# What a DUF5615 Domain Asks of a Nanobody: A Worked Example

The target is a DUF5615 domain-containing protein from Bacteroidota, and the binder is a nanobody of 117 residues. Both chains are numbered sequentially from their first residue, so binder numbers may differ from standard antibody schemes.

Target sequence: MKILLDENLPKQLKIDFGTDYYVKTVRDMDWLGKKNGELLGLIVFNGFDYFITIDKNLRHQQNLDRIELKIFLLLAVNNRRESLQVLVDKIKNKIKEGNLQKINEIS

Starting nanobody sequence: QVQLVESGGGLVQAGGSLRLSCAASGITVRNYVMAWYRQDPGKQRALVARIARGDYTRYDDSVKGRFTISRDNAKNTVHLQMNSLKPEDTAVYYCNALDAVTLRWYWGQGTQVTVSS

Computed backbone of the complex, before any changes:
Amino acid sequence: MKILLDENLPKQLKIDFGTDYYVKTVRDMDWLGKKNGELLGLIVFNGFDYFITIDKNLRHQQNLDRIELKIFLLLAVNNRRESLQVLVDKIKNKIKEGNLQKINEIS
Amino acid sequence: QVQLVESGGGLVQAGGSLRLSCAASGITVRNYVMAWYRQDPGKQRALVARIARGDYTRYDDSVKGRFTISRDNAKNTVHLQMNSLKPEDTAVYYCNALDAVTLRWYWGQGTQVTVSS
């Protein structure tokens, strides 16, 4: 399973996902500065299954239903790894449960 | 103008095989996210298989190990090899192309697959 982490997330979250997932960041892919529609297209075209972000504006992206991508929107008090790493376990559990929506809010 | 033309559907007994083909014109299949969708009677279209850049593939869980998506860039075609067919695989199958830059969809006309017990 391939996961892309948005640019504002701590890259150390890769460790928190463990070895069962292939995890890259927007920076790793050299996709910094791409607008949301462009970024989502690149994500799907390069075979990613999941996109993890804190950007609430993603809810307003047009044509989101046309891409086969599941998005996790993290609702945390800050962007620090300590606050976000507890949410990683929730993401993994949601993936195991199945029946994901297009956008899945995690808090 | 973009056209996707499916072929290879038909009636087959359970346990049999079919190979669907999608001939594309007006696009280059190498540059698109190509997919097969199915539509069950009374339901919306659902993803069956997808092939992305670098031949990254994804399959619906119900078809994993039985179906294989592939593309032939030289012939500008996409295929779905359907093995060990079951009656629940009966549906109209559609070829789909997604422009990863614009997020435009293109669809074929569909081809009926019917699996008898």

The nanobody approached a mixed patch of the target. Its greasy part is formed by Gly41, Val44 and Phe45, on a helix. The loop beyond carries Gly47 and the acidic Asp49, and Lys2 lies on a nearby strand. Further along the chain come Asn63, the basic Arg66 and Glu68.

In the starting model, the nanobody's CDR1 placed Val33 against Val44 and Phe45. In CDR2, Arg50 and Arg58 both formed salt bridges with Asp49, Arg53 paired backbone to backbone with Phe45, and Tyr56 lay against Lys2 and Gly47. In CDR3, Ala100 met Gly41 and Phe45, Leu103 met Asn63 and Arg66, and Trp105 met Arg66.

Every structure here is computed, and every effect is a model's score of the interface, with no experiment behind it. Each variant below was compared with the best design so far, and replaced it only if it scored better.

## 1. Leu98 to Val

The mutation Leu98 to Val, in CDR3, was predicted to weaken binding. Leu98 made only light contact with the target's Val44, Arg66 and Ile67. The variant could not be placed with confidence, so its new contacts are unknown. Val is also hydrophobic but shorter, and the lost reach may have mattered. The starting design stayed in place.

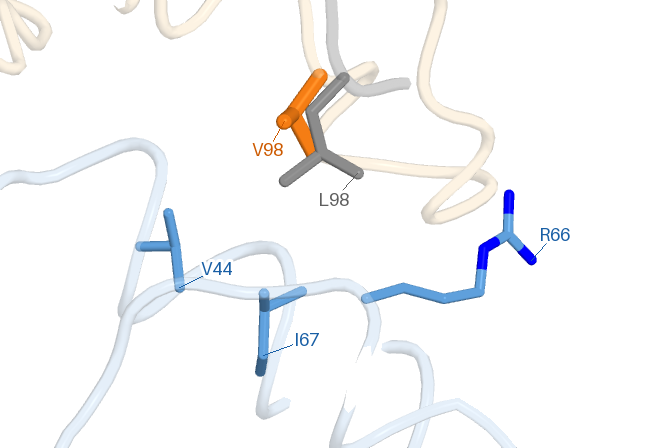
Leu98 to Val in close-up, with the old side chain in gray, the new one in orange and target residues Val44, Arg66 and Ile67 in blue. These views use one predicted model apiece and draw its polar contacts as dashes; the text goes by what most predictions agree on, which may be fewer bonds.

## 2. Arg53 to Val and Leu103 to Gln

This variant joined Arg53 to Val in CDR2 with Leu103 to Gln in CDR3, and it underperformed the starting design in silico. Arg53 had lain against the target's Phe45 and shared a backbone-to-backbone hydrogen bond with it. Leu103 had rested on Asn63, while its backbone bonded to Arg66. No reliable placement emerged for the variant. Gln is polar where Leu is greasy, which may have contributed, but the pair cannot be separated here.

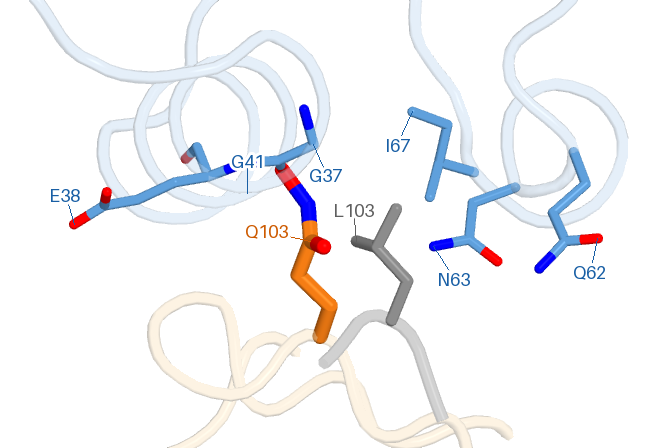
Leu103 to Gln in close-up, near target residues Gly37, Gly41, Asn63 and Ile67.

## 3. Tyr56 to Trp and Arg58 to Met

With two CDR2 mutations, Tyr56 to Trp and Arg58 to Met, the variant was less likely to bind, by the model. Tyr56 had sat against the target's Lys2 and Gly47, and Arg58 had formed a salt bridge with Asp49, which the uncharged Met cannot do. The model gave no trustworthy position for either new side chain. Trp is bulkier than Tyr and may have fitted poorly, though the test does not say which mutation did the harm.

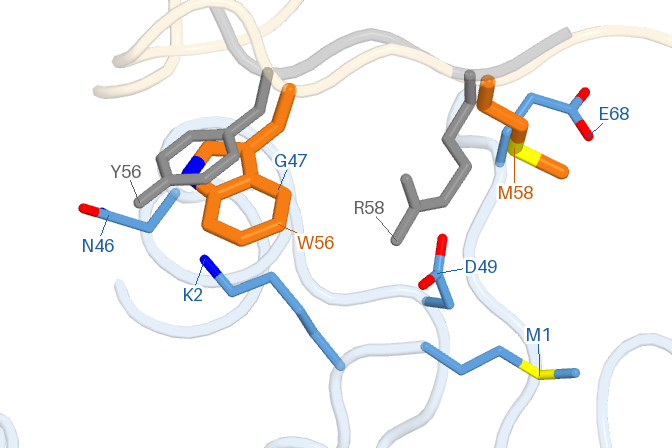
Tyr56 to Trp and Arg58 to Met in close-up, with target residues Lys2, Gly47, Asp49 and Glu68 among those drawn.

## 4. Ala52 to Glu and Leu103 to Ala

Ala52 to Glu, in CDR2, was paired with Leu103 to Ala, in CDR3. The combination was predicted to weaken binding, and the starting design was kept. Ala52 had lightly met the target's Val44, Phe45 and Gly47, while Leu103 had covered Asn63. The variant's pose was too uncertain to interpret. Ala at 103 offers much less surface than Leu, a likely handicap, but the new charge at 52 may have played a part too.

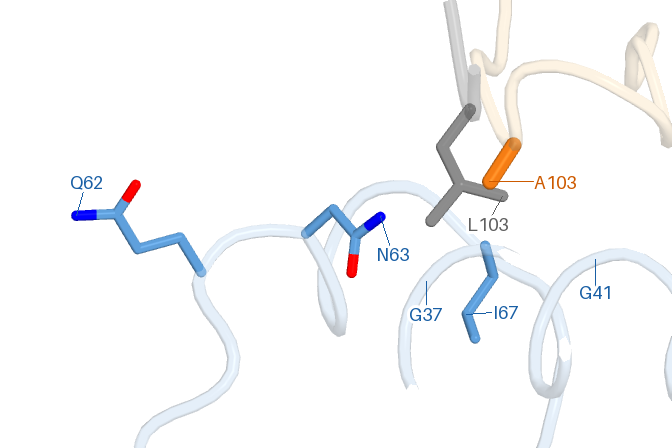
Leu103 to Ala in close-up, near target residues Gly37, Gly41, Asn63 and Ile67.

## 5. Tyr32 to Gly and Val33 to Ala

Two neighbors in CDR1 changed together, Tyr32 to Gly and Val33 to Ala, and the variant scored worse than the best design so far. Tyr32 had made a slight contact with the target's Phe45. Val33 had done more, lying against both Val44 and Phe45. Where the smaller residues would settle was not resolved. Both mutations remove side-chain bulk beside a hydrophobic surface, which probably cost contact, though the share of each is unknown.

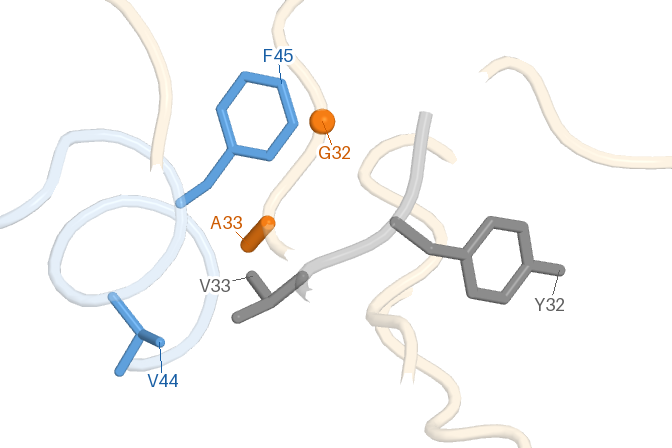
Tyr32 to Gly and Val33 to Ala in close-up, beside target residues Val44 and Phe45.

## 6. Val33 to Pro

Val33 to Pro, tested alone, was also less likely to bind, by the model. The original Val33 in CDR1 had contacted the target's Val44 and Phe45. Once again, the contacts of the new residue could not be read with any certainty. Pro is hydrophobic like Val but restricts the backbone, and that stiffness may have disturbed the loop. The starting design went forward unchanged.

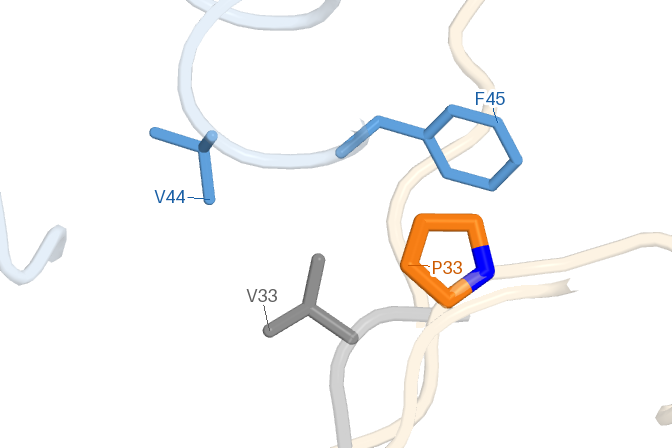
Val33 to Pro in close-up, beside target residues Val44 and Phe45.

## 7. Arg53 to Val

Here Arg53 to Val, seen earlier with a partner, stood alone. It underperformed in silico, so this mutation is unfavorable by itself in the starting design. In CDR2, Arg53 had both touched the target's Phe45 and bonded to it through the backbone. The model was unsure of the variant's pose, so whether that pairing survived is unknown. Val is shorter and has neither charge nor polar groups, a plausible reason for the loss.

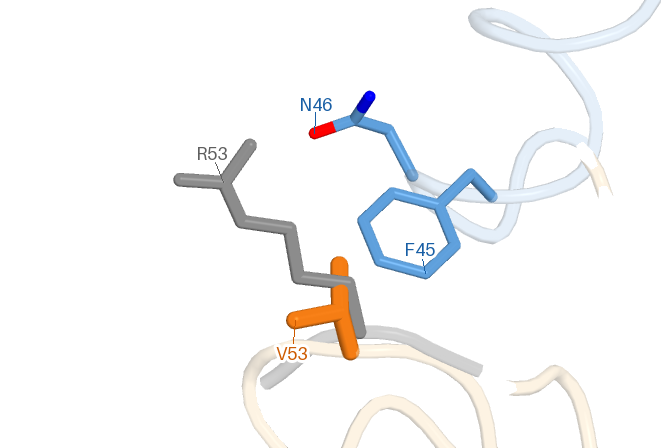
Arg53 to Val in close-up, near target residues Phe45 and Asn46.

## 8. Tyr56 to Gly and Arg104 to Met

Tyr56 to Gly in CDR2 came together with Arg104 to Met in CDR3. This variant was predicted to bind less well than the best design so far. Tyr56 had covered the target's Lys2 and Gly47, whereas Arg104 had only grazed Arg66. No dependable pose was found. Gly has no side chain with which to replace the contacts of Tyr, the likelier source of trouble, although the mutation at 104 was not tested separately.

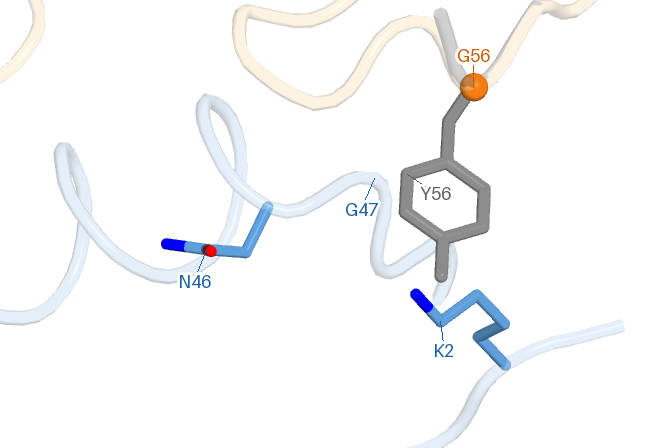
Tyr56 to Gly in close-up, with the variant laid onto the earlier design's pose near target residues Lys2, Asn46 and Gly47.

## 9. Arg58 to Gln and Leu103 to Asn

The variant carrying Arg58 to Gln, in CDR2, and Leu103 to Asn, in CDR3, ranked below the starting design, which was retained. Arg58 had paired its charge with the target's Asp49, and Leu103 had lain on Asn63 with a backbone hydrogen bond to Arg66. The new interface could not be modelled confidently. Asn is smaller and more polar than Leu, so it may have served the 103 position poorly. The two effects remain entangled.

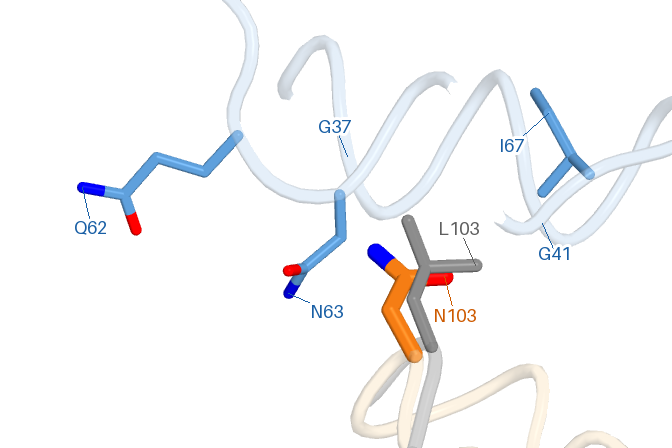
Leu103 to Asn in close-up, with the variant laid onto the earlier design's pose near target residues Gly37, Gly41, Asn63 and Ile67.

## 10. Ala52 to Trp and Tyr56 to Ser

In CDR2, Ala52 to Trp added a large side chain while Tyr56 to Ser removed one. Together they were predicted to weaken binding. Ala52 had brushed the target's Val44, Phe45 and Gly47, and Tyr56 had rested on Lys2 and Gly47. The variant's placement was not reliable enough to show what replaced these contacts. Ser is too small to cover what Tyr covered, which may explain part of the result, but crowding by Trp52 is equally possible.

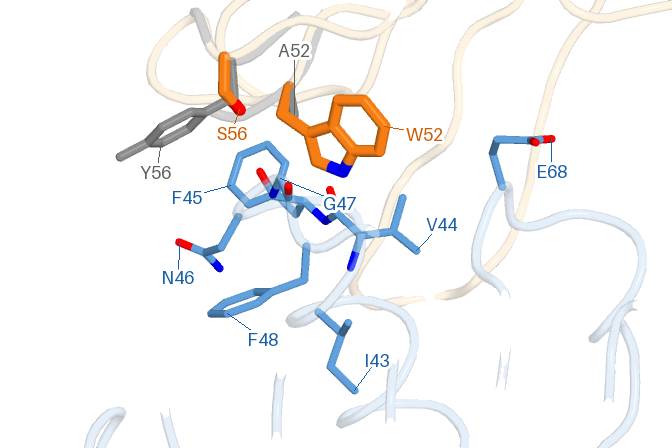
Ala52 to Trp and Tyr56 to Ser in close-up, with the variant laid onto the earlier design's pose near target residues Val44, Phe45 and Gly47.

## 11. Trp105 to His

The single mutation Trp105 to His, near the end of CDR3, was far more likely to bind, by the model, and became the best design so far. Trp105 had lain against the target's Arg66 and hydrogen-bonded to its backbone. His105 kept the hydrogen bond but not the broader contact. Meanwhile the binder's Leu103 gained contact with Arg66, and Tyr56 lost its contact with Gly47. His is smaller than Trp, and may have left Leu103 more room on Arg66.

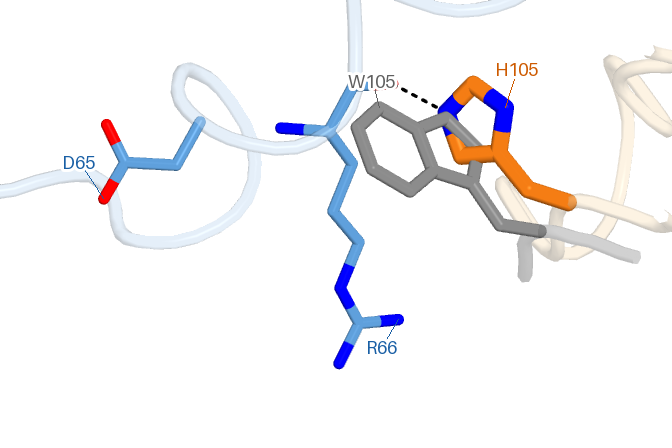
Trp105 to His in close-up, beside target residues Asp65 and Arg66.

## 12. Arg53 to Gln and Leu103 to Thr

Built on the His105 design, this variant combined Arg53 to Gln with Leu103 to Thr and underperformed it in silico. Gln53 kept the backbone pairing and contact with the target's Phe45, but lost the hydrogen bond and contact that Arg53 had made with Asn46. Thr103 still touched Asn63 and Arg66, reached Ile67, and gained hydrogen bonds to Arg66. The contacts therefore do not clearly explain the decline, and neither mutation can be singled out.

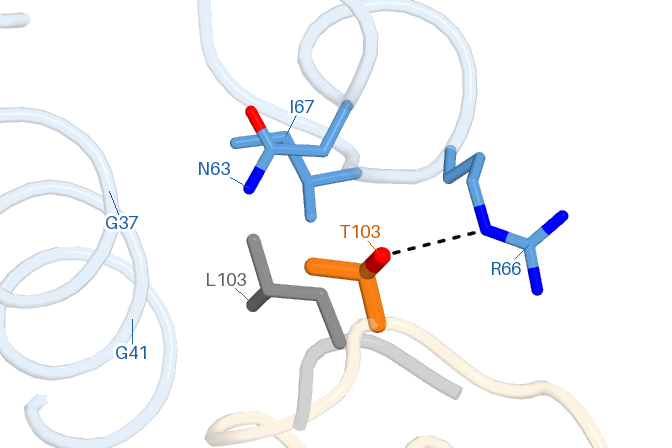
Leu103 to Thr in close-up, near target residues Asn63, Arg66 and Ile67.

## 13. Arg30 to Ser and His105 to Tyr

Arg30 to Ser, in CDR1, was joined by His105 to Tyr, in CDR3, and the predicted binding fell sharply. Ser30 kept the faint touch on the target's Phe45 that Arg30 had made. Tyr105 bonded to the backbones of Arg66 and Ile67 and also lay against Arg66. Tyr56 regained Gly47, but Leu103 lost Arg66. Tyr is larger than His and may have displaced Leu103, yet such a large drop is not explained by the contacts as a whole. His105 was kept.

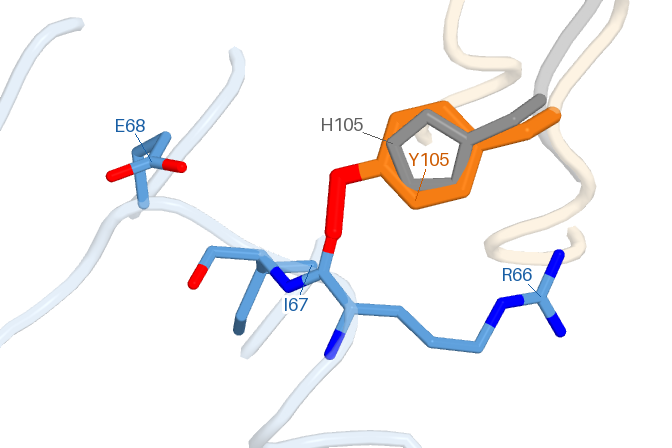
His105 to Tyr in close-up, near target residues Arg66, Ile67 and Glu68.

## 14. Arg50 to Asn and Leu103 to Pro

This pair, Arg50 to Asn in CDR2 and Leu103 to Pro in CDR3, scored far worse than the best design so far. Arg50 had formed a salt bridge with the target's Asp49 and a hydrogen bond to the backbone of Glu68. Leu103 had lain against Asn63 and Arg66. The model could not place the variant convincingly. Asn carries no charge to offer Asp49, a probable part of the loss, though Pro103 may have contributed as well.

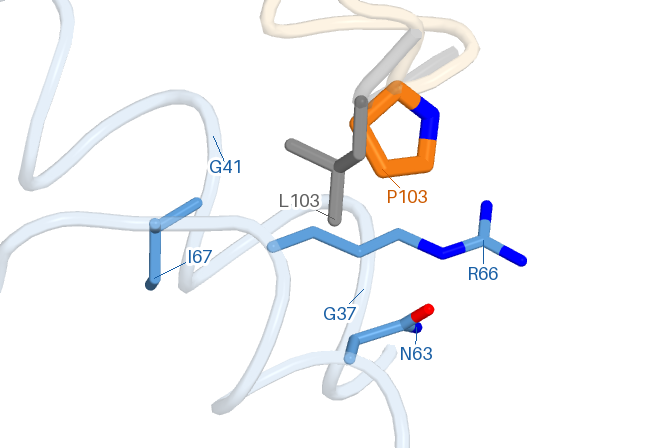
Leu103 to Pro in close-up, with the variant laid onto the earlier design's pose near target residues Asn63, Arg66 and Ile67.

## 15. Arg58 to Ser and Leu103 to Phe

With Arg58 to Ser in CDR2 and Leu103 to Phe in CDR3, the variant outperformed the His105 design in silico and took its place. Ser58 gave up the salt bridge with the target's Asp49 and a hydrogen bond to Tyr50, but still hydrogen-bonded to Asp49. Phe103 kept Asn63 and Arg66 and added Gly37, Leu40, Gly41 and Ile67. Arg50 also gained a hydrogen bond to the backbone of Phe48. The larger, greasy Phe probably helped by covering more surface, but the mutations were not tested apart.

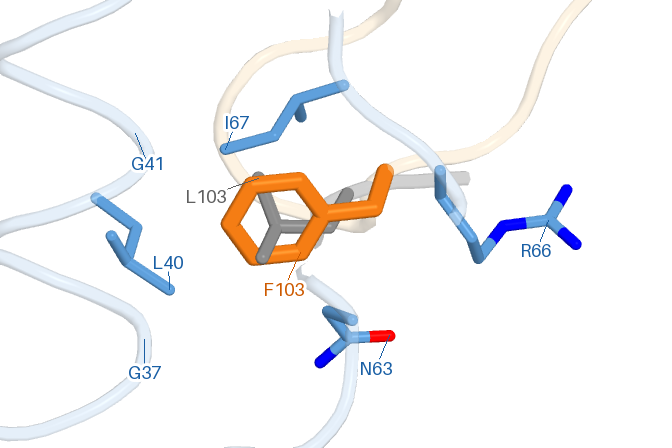
Leu103 to Phe in close-up, among target residues Gly37, Leu40, Gly41, Asn63, Arg66 and Ile67.

## 16. Ala100 to Ile

Ala100 to Ile, a lone mutation in CDR3, was predicted to weaken binding. Both the old and the new residue contacted the target's Gly41 and Phe45, so the added bulk brought no new partner. Elsewhere, the binder's framework residue Tyr37 lost its contact with Glu68. Ile is considerably larger than Ala and may have strained a close fit. The design with Ser58 and Phe103 remained the reference.

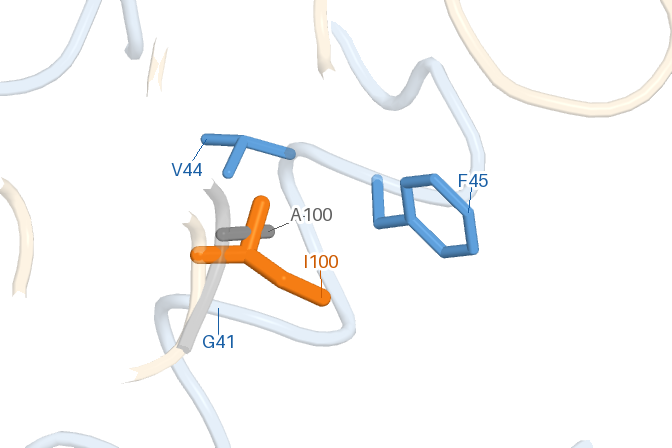
Ala100 to Ile in close-up, near target residues Gly41, Val44 and Phe45.

## 17. Arg53 to Ile

Replacing Arg53 with Ile in CDR2 made the design less likely to bind, by the model. Ile53 preserved the backbone pairing with the target's Phe45 and stayed in contact with both Phe45 and Asn46. What disappeared was the hydrogen bond to Asn46. Ile has no polar side-chain group with which to make one, which may account for the lower score. Arg53 was retained.

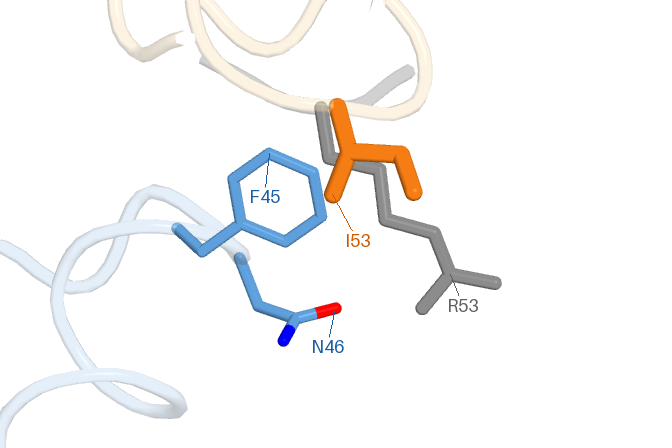
Arg53 to Ile in close-up, beside target residues Phe45 and Asn46.

## 18. Val29 to Ile and Arg53 to His

Val29 to Ile, in CDR1, and Arg53 to His, in CDR2, together outperformed the best design so far and were carried forward. Neither Val29 nor Ile29 had a steady contact with the target. His53 kept the backbone pairing and contact with Phe45, but gave up both the hydrogen bond and the contact with Asn46. The contact list thus shows no obvious gain. His is polar and aromatic, which may suit a place beside Phe45, but a contribution from Ile29 cannot be excluded.

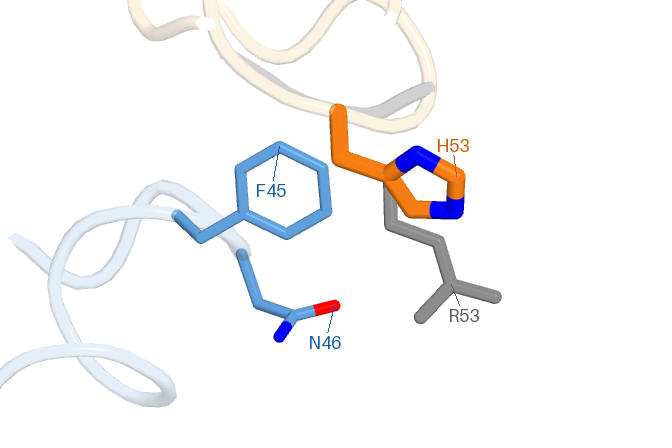
Arg53 to His in close-up, beside target residues Phe45 and Asn46.

## 19. Arg30 to Trp and Tyr32 to Ile

The CDR1 mutations Arg30 to Trp and Tyr32 to Ile were predicted to weaken binding, so the previous design stood. Arg30 had touched the target's Phe45 only lightly, and Trp30 had no steady contact at all. Ile32 kept the same slight contact with Phe45 as Tyr32. Such small differences explain little, and the two mutations cannot be told apart.

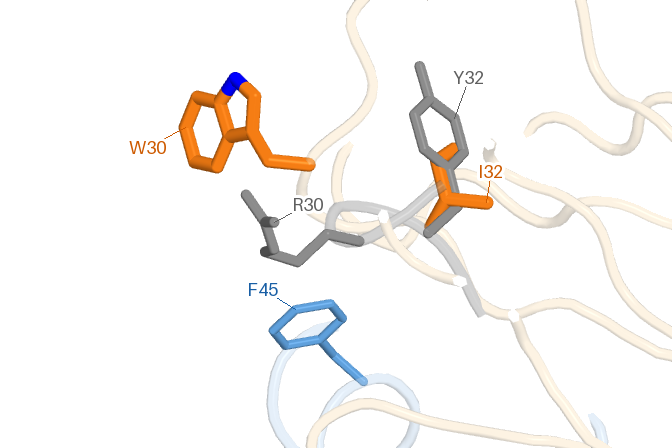
Arg30 to Trp and Tyr32 to Ile in close-up, beside target residue Phe45.

## The best design overall

The best design was the one with Ile29 and His53, which also carried Ser58, Phe103 and His105. It was predicted to bind far better than the starting nanobody, and its interface was modelled with confidence.

Final nanobody sequence: QVQLVESGGGLVQAGGSLRLSCAASGITIRNYVMAWYRQDPGKQRALVARIAHGDYTSYDDSVKGRFTISRDNAKNTVHLQMNSLKPEDTAVYYCNALDAVTFRHYWGQGTQVTVSS

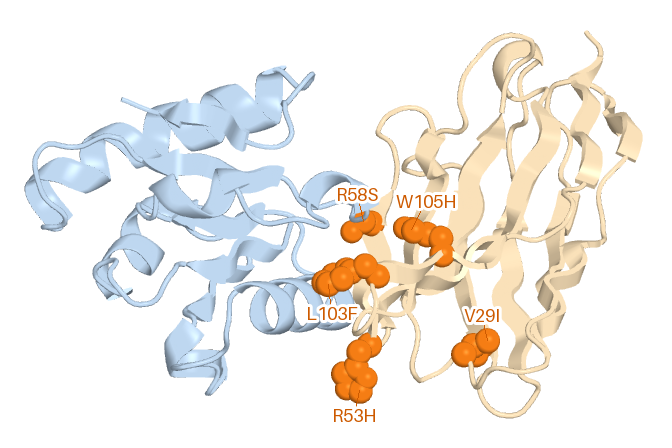
The whole final complex, with the target in pale blue, the binder in pale orange and the side chains that differ from the start as orange spheres.

## What this target wants from a binder

The predictions favor a broad hydrophobic side chain at binder position 103, in CDR3. Phe there reached from the target's Leu40 and Gly41 to Asn63, Arg66 and Ile67. Gln, Ala, Asn, Thr and Pro all appeared in weaker variants, though always with a second mutation, and Phe itself arrived with Ser58.

Position 105 gives the clearest lesson. His, tested alone, greatly outscored Trp while keeping the hydrogen bond to the backbone of Arg66. Tyr did far worse, albeit alongside Ser30, even though it made more contacts. More contact is not always better.

Around the target's Phe45, the predictions favor keeping Val33 and the small Ala100, since Pro33 and Ile100 each scored worse alone. At position 53, Val and Ile were unfavorable alone, whereas His succeeded in company with Ile29. A polar side chain seems the safer choice there, although Gln did not succeed when paired with Thr103.

Near the target's Asp49, Arg50 is worth keeping for its charge, though its only replacement was tested with Pro103. Arg58 looks more dispensable, because Ser58 appeared in a better design. Tyr56 should stay against Lys2, as Trp, Gly and Ser all featured in weaker pairs. Leu98 is also best left alone, since even the modest change to Val lowered the score.

The main things to avoid, then, are small or polar residues at 103, extra bulk at 100 and purely hydrocarbon side chains at 53. All of this remains prediction until binding is measured.